# Tuning a minibinder against a VOC domain-containing protein

The target is a VOC domain-containing protein from Actinomycetes: MTPPFVFMDLRTADVGASRRFYTELFDWTVADVPAGPAAVPMFVDTDGPWGGFTELAGDDDRRPQWIPYATVTGLEDTTKRAIRLGASIVRPRVDLPVGSVIVIQDPAGATIALWEPAAPSSTS

The starting design is a 65-residue minibinder: GLTPEQRRYVEEFKRSLREFLEESGDKADPALVEYIKRLLEKPPDDPELIHQNAKFELAVLERQQ

Predicted structure:
Amino acid sequence: MTPPFVFMDLRTADVGASRRFYTELFDWTVADVPAGPAAVPMFVDTDGPWGGFTELAGDDDRRPQWIPYATVTGLEDTTKRAIRLGASIVRPRVDLPVGSVIVIQDPAGATIALWEPAAPSSTS
Amino acid sequence: GLTPEQRRYVEEFKRSLREFLEESGDKADPALVEYIKRLLEKPPDDPELIHQNAKFELAVLERQQ
């Protein structure tokens, strides 16, 4: 069984410091990748980008942390189960052409994103 | 296969990747370049294109939040 994580968001008050730390500790690679109007830094490997950087503003109440994205099937149902288990919604559902995401906090305070990729259709 | 909307989204994604290679490919990380070339070689209806596009879109979304 492989872990269900498809993307990692690193929230940090200092992108440069975090970038230096992880690239030196693990020999991870950070590269600029195309993202909208400009290139942005992401952690990459031979299978492509796997994590990004989110800079926390000085008045941001969120703690520096890694936010894993877990792939789910049935985002609405999974979210209902999470709430029954004691989760709270930190960021409401966002729908994109490529999939849908909701960010929750578990009952002990850890944050995770639930990601449902768009269901591809067969075409001939 | 992909819906018409998904197909248009993937076509725009592949266009942006081609532009990146043209403008920055000589300076870009070699592993990233090879990854992009593999994506560009995939059939236009390959669902893997949606899955890989998502990684880029998630980085943009998170930076805007």

The site spans target strands and their neighbouring loops. Binder helix 1 meets target P34, P97 and V98, while helix 2 lies along target T46 to P49. Helix 3 crosses the target's aromatic F7, Y69 and W115 and reaches its charged D9, R11 and R91.

All structures and binding changes here come from computation, not experiment. Each mutant is built on the current lead, initially the starting design, and compared with it. Mutated positions always belong to the binder.

## Mutant 1

Together, F to R at position 20, L to I at 32, L to Y at 61 and E to F at 62 are expected to weaken the complex greatly. No reliable pose emerges. Phenylalanine cannot replace E62's salt bridges to target R11 and R91, though any of the four could contribute.

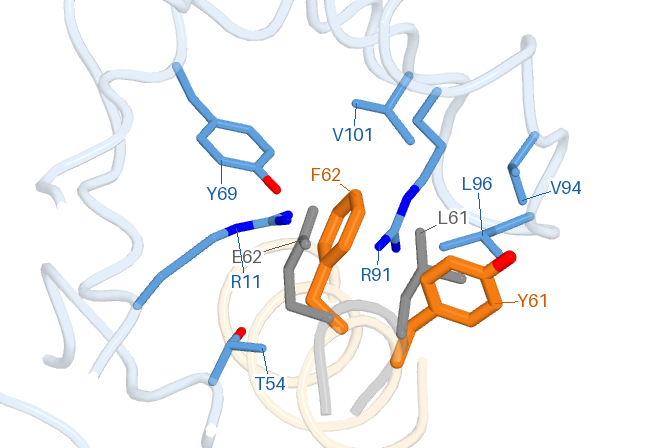
E to F at 62 and L to Y at 61 near target R11, Y69 and R91, with old side chains gray, new ones orange and target residues blue. These views use one predicted model apiece and draw its polar contacts as dashes; the discussion ignores those that don't recur across predictions.

## Mutant 2

With E to K at position 5 and Q to N at 6, predicted affinity falls sharply. The model finds no convincing placement. Both original residues only graze target P97, so their contacts don't explain this.

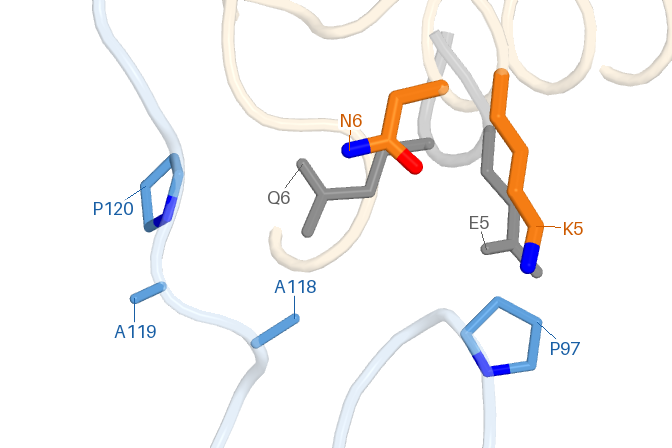
Q to N at 6 and E to K at 5, overlaid on the earlier pose near target P97 and A119.

## Mutant 3

The sequence with P to L at position 47 and E to T at 62 is predicted to bind far more loosely. L47 gains packing against target P120, but short T62 loses both salt bridges and a hydrogen bond to target Y69, plausibly the greater cost.

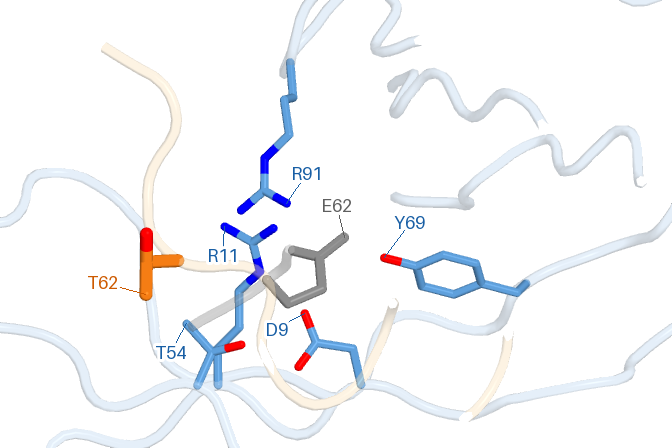
E to T at 62 beside target D9, R11, Y69 and R91.

## Mutant 4

The variant with A to I at position 31 and A to G at 59 is modelled as better able to bind. The larger I31 trades target T46 for T29 and D45, while G59 only brushes target F7 and M42, where alanine packed. Either could help, perhaps by reseating the binder. This becomes the current lead.

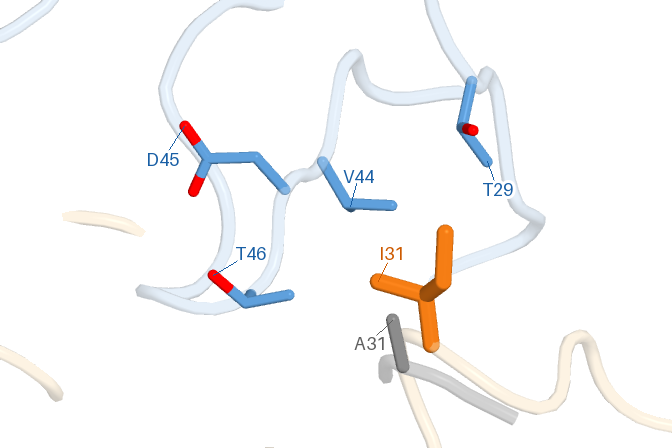
A to I at 31 among target T29, D45 and T46.

## Mutant 5

For predicted binding, L to E at position 2 with Y to D at 35 is very harmful. The pose becomes uncertain. Y35 rested on target D47, G48 and P49, and aspartate would replace that broad ring with a potentially repulsive charge.

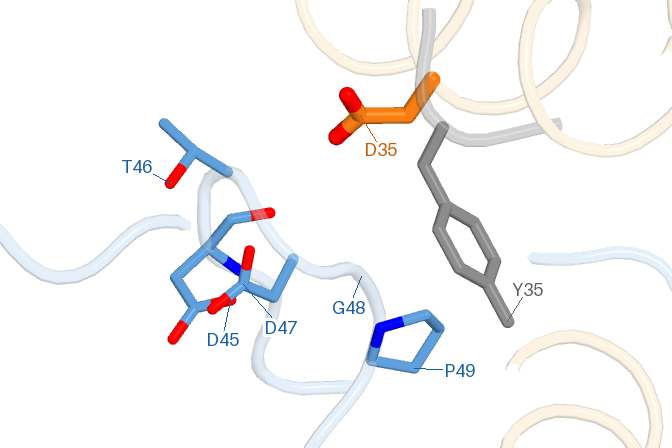
Y to D at 35 beside target D47, G48 and P49.

## Mutant 6

Combining L to P at position 32, E to D at 57, L to Q at 58 and G to A at 59 is expected to weaken the complex severely. No dependable pose remains. Proline may disrupt helix 2, and polar glutamine seems ill suited to L58's place against target F7, Y69 and W115.

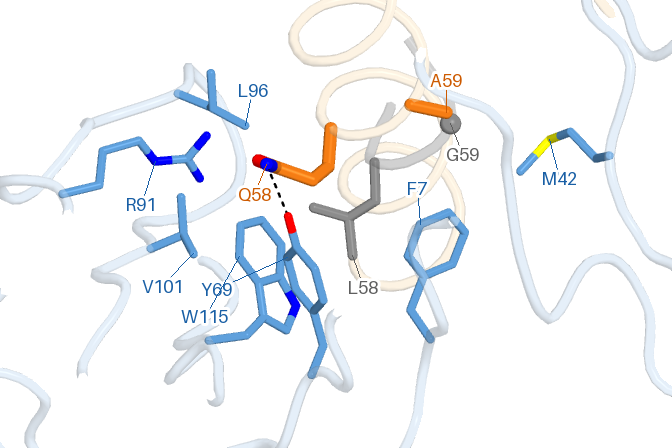
L to Q at 58 and G to A at 59 near target F7, M42 and W115.

## Mutant 7

After L to I at position 2 and T to I at 3, predicted affinity is roughly maintained. These terminal residues at most skim target S121, before or after. Neither mutation is kept.

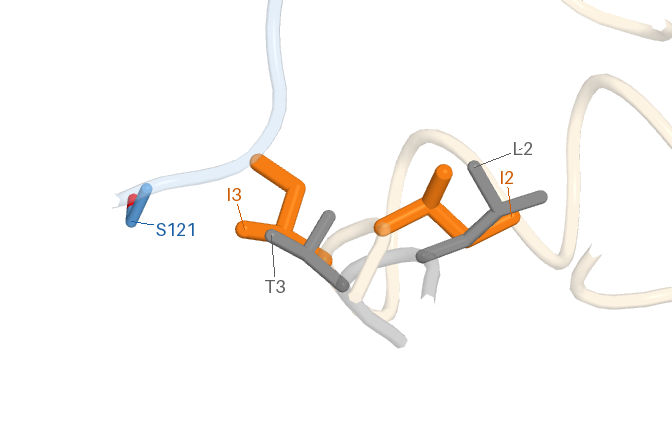
L to I at 2 and T to I at 3 near target S121.

## Mutant 8

The sequence with F to Y at position 20 and E to R at 23 is predicted to bind more loosely. Y20 stays against target P34 and adds a hydrogen bond to the target's D32 backbone, while R23 grazes target P37. These contacts leave the decline unexplained.

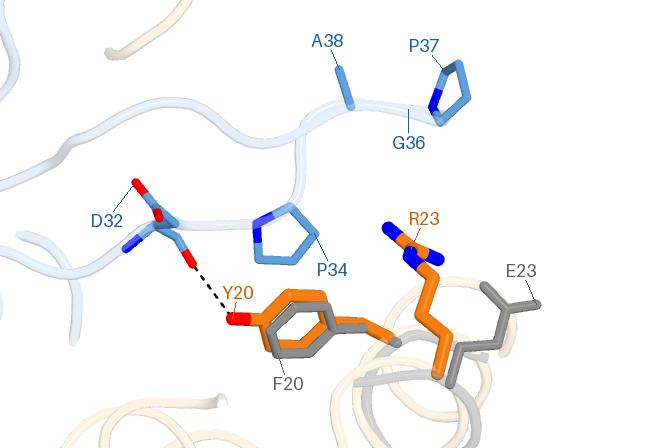
F to Y at 20 and E to R at 23 near target D32, P34 and P37.

## Mutant 9

The variant with L to I at position 32, I to L at 50, H to Y at 51 and E to M at 57 is modelled as much less able to bind. I32 adds target V44, but positions 9 and 50 lose target V98, and position 51 loosens from target P117. Small shape changes may unsettle this hydrophobic packing.

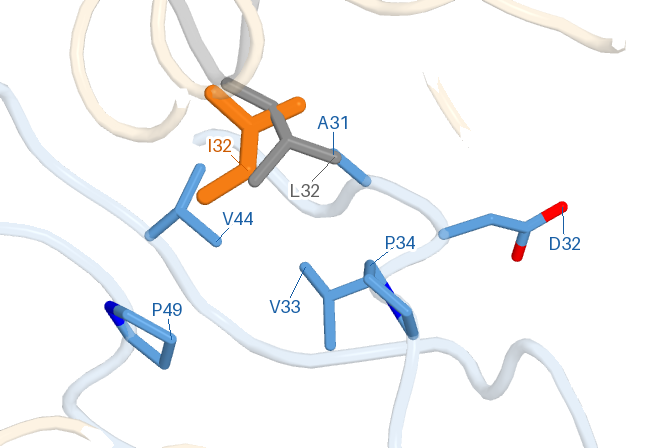
L to I at 32 among target A31, V33 and V44.

## Mutant 10

For predicted binding, the combination of G to E at position 1, Q to F at 6, Y to W at 9 and H to L at 51 is very damaging. W9 still covers target P97 and V98. However, positions 1 and 6 lose hydrogen bonds to the target backbone, and binder K55 loses another, which new packing on target P120 apparently cannot offset.

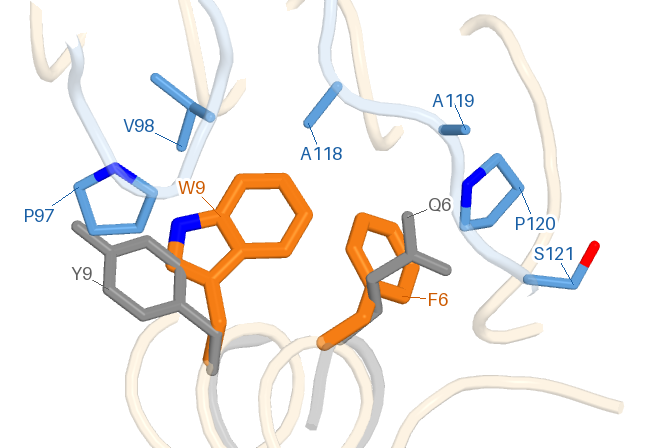
Q to F at 6 and Y to W at 9 near target P97, V98 and P120.

## Mutant 11

Changing E to P at position 62 and Q to R at 65 is expected to leave the complex about as strong. Proline gives up the salt bridges, but its backbone hydrogen-bonds to target R91, and it removes a negative charge beside target D9. These effects may balance. R65 approaches the like-charged target R62. The current lead stays.

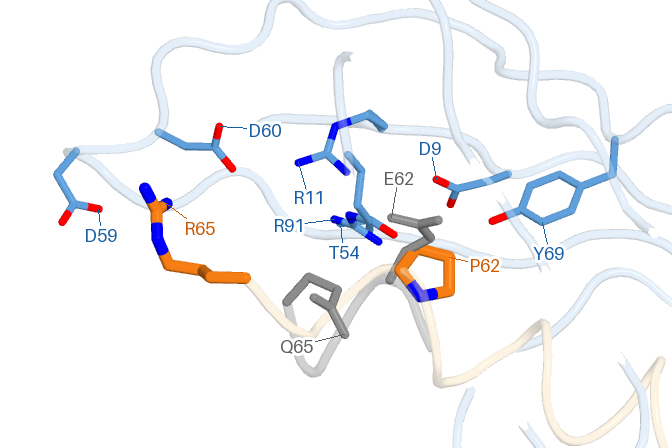
E to P at 62 and Q to R at 65 near target D9, R11 and R91.

## Mutant 12

With L to D at position 32 and L to R at 58, predicted affinity drops steeply. No credible pose is found. Both leucines sat on largely nonpolar surfaces, L32 on target A31 and V33, and burying charges there is probably costly.

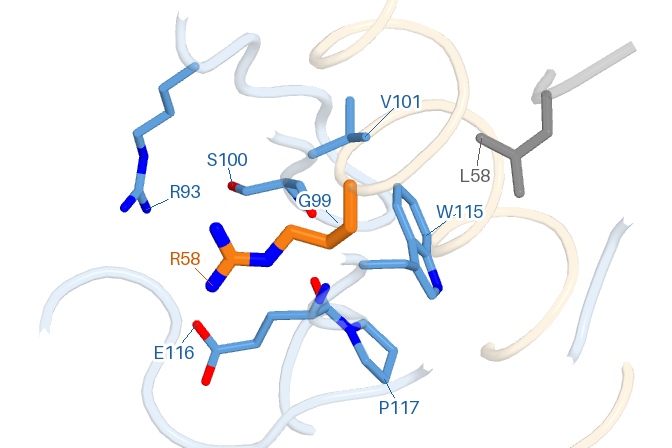
L to R at 58, overlaid on the earlier pose near target V101 and W115.

## Mutant 13

The sequence with F to R at position 20, A to Q at 54, L to Y at 61 and E to A at 62 is predicted to bind much more loosely. Y61 packs more closely on target Y69, V94 and V101. But A62 forfeits the salt bridges, and polar Q54 sits against hydrophobic target V98 and W115, both possible costs.

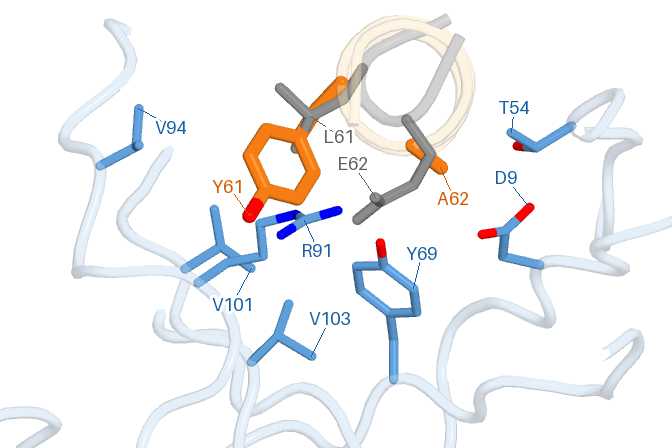
E to A at 62 and L to Y at 61 near target Y69, R91 and V94.

## Mutant 14

The variant with F to H at position 20, R to K at 38, L to M at 61 and E to N at 62 is modelled as far less able to bind. K38 loses arginine's hydrogen bond to the target's T46 backbone. N62 hydrogen-bonds to target Y69 and R91 but forms no salt bridges. The polar losses may outweigh M61's closer packing on target V94 and V101.

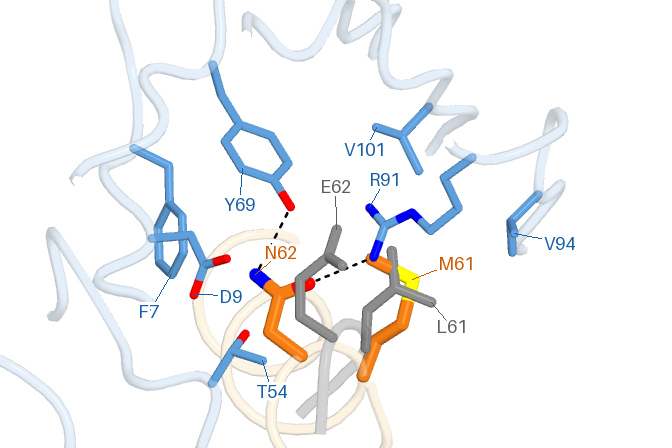
E to N at 62 and L to M at 61 near target Y69, R91 and V101.

## Mutant 15

For predicted binding, A to N at position 54 with G to M at 59 is strongly detrimental. N54 hydrogen-bonds to the target's V98 backbone, and M59 packs against target F7, M42 and F53. Yet binder K55 and E57 lose contacts, suggesting that the added bulk shifts helix 3.

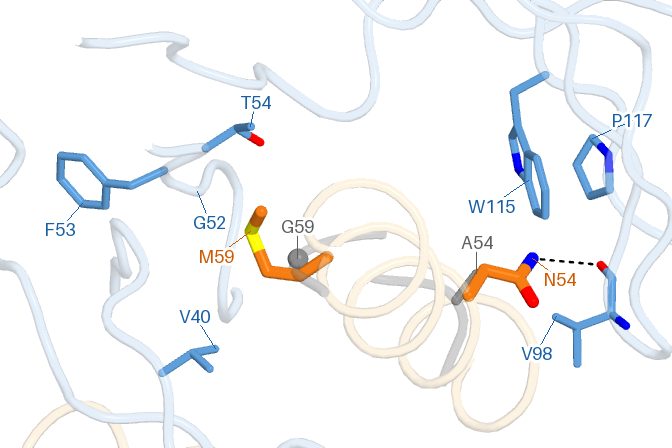
G to M at 59 and A to N at 54 near target F53, V98 and W115.

## Mutant 16

Together, Q to L at position 6, S to I at 16, D to E at 29 and N to Q at 53 are expected to strengthen the complex. L6 exchanges a hydrogen bond for packing on target P97, and the longer E29 reaches target T29 as well as A31. I16 brushes target P34, and Q53 keeps target V98. The credit cannot be divided, and all four enter the current lead.

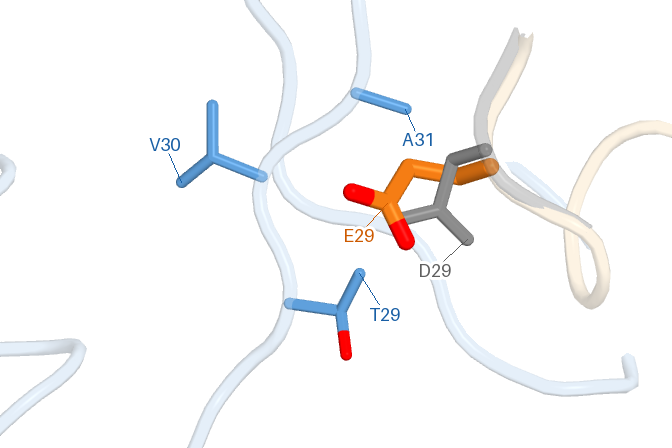
D to E at 29 beside target T29, V30 and A31.

## Mutant 17

Following L to F at position 61 and E to D at 62, predicted affinity holds about steady. F61 packs on target Y69, V94 and V101, which leucine only grazed. D62 loses the hydrogen bond to target Y69 but keeps both salt bridges and adds one to target R62. The gains and losses may cancel, and neither mutation is kept.

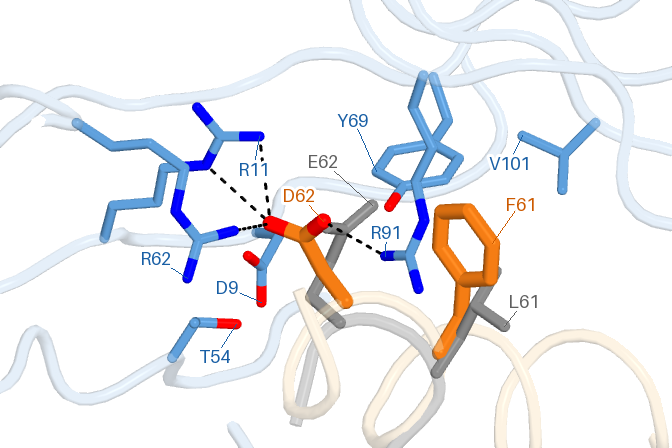
E to D at 62 and L to F at 61 near target R11, R62, Y69 and R91.

## Mutant 18

The sequence with Q to Y at position 53, E to D at 57, L to A at 58 and E to Q at 62 is predicted to bind far more loosely. A58 keeps target F7 but no longer reaches Y69 or W115, and neutral Q62 loses the salt bridges. Both are likely costs.

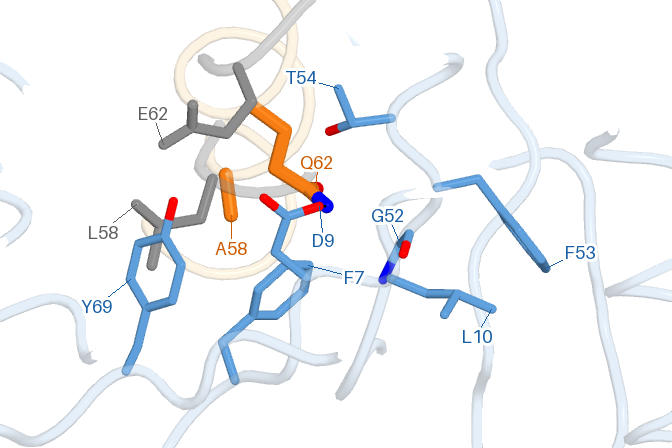
E to Q at 62 and L to A at 58 near target F7, D9 and Y69.

## What this target wants

The best design is mutant 16, which also carries both mutations from mutant 4: GLTPELRRYVEEFKRILREFLEESGDKAEPILVEYIKRLLEKPPDDPELIHQQAKFELGVLERQQ

It is predicted to bind far better than the starting design, with a confidently modelled interface.

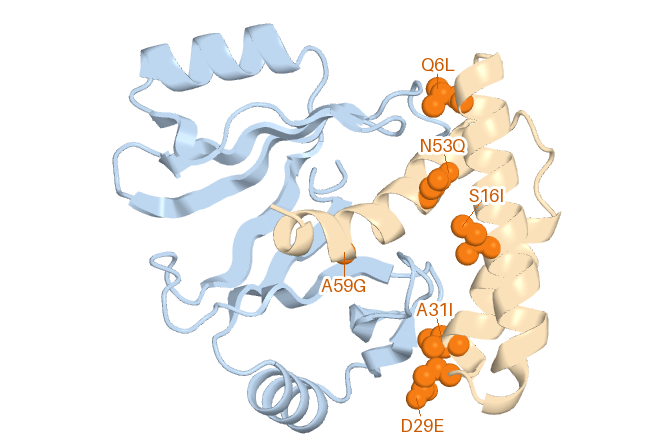
The final complex, with the target pale blue, the binder pale orange and side chains that differ from the start as orange spheres.

No mutation was tried alone, so the lessons for individual positions are inferences.

The predictions favor a hydrophobic core of contacts: binder L58 against target F7, Y69 and W115, and L32 against target A31 and V33. Aromatic binder residues flank it, with Y9 on target P97 and V98, F20 and F56 on target P34, and Y35 on target D47 to P49. Binder positions 54 and 59 appear best kept small.

At the edges, they favor designs with hydrophobic L6 and I31 and the longer E29, while binder R38 and K55 hydrogen-bond to the target backbone. Binder position 62 suits an acid facing target R11 and R91, although one proline-containing mutant holds level.

The predictions argue against charges at binder positions 32, 35 and 58, shrinking 58, crowding 54 and 59, and most neutral replacements at 62. Extra contacts alone are a poor guide, since several mutants gain them while losing predicted affinity.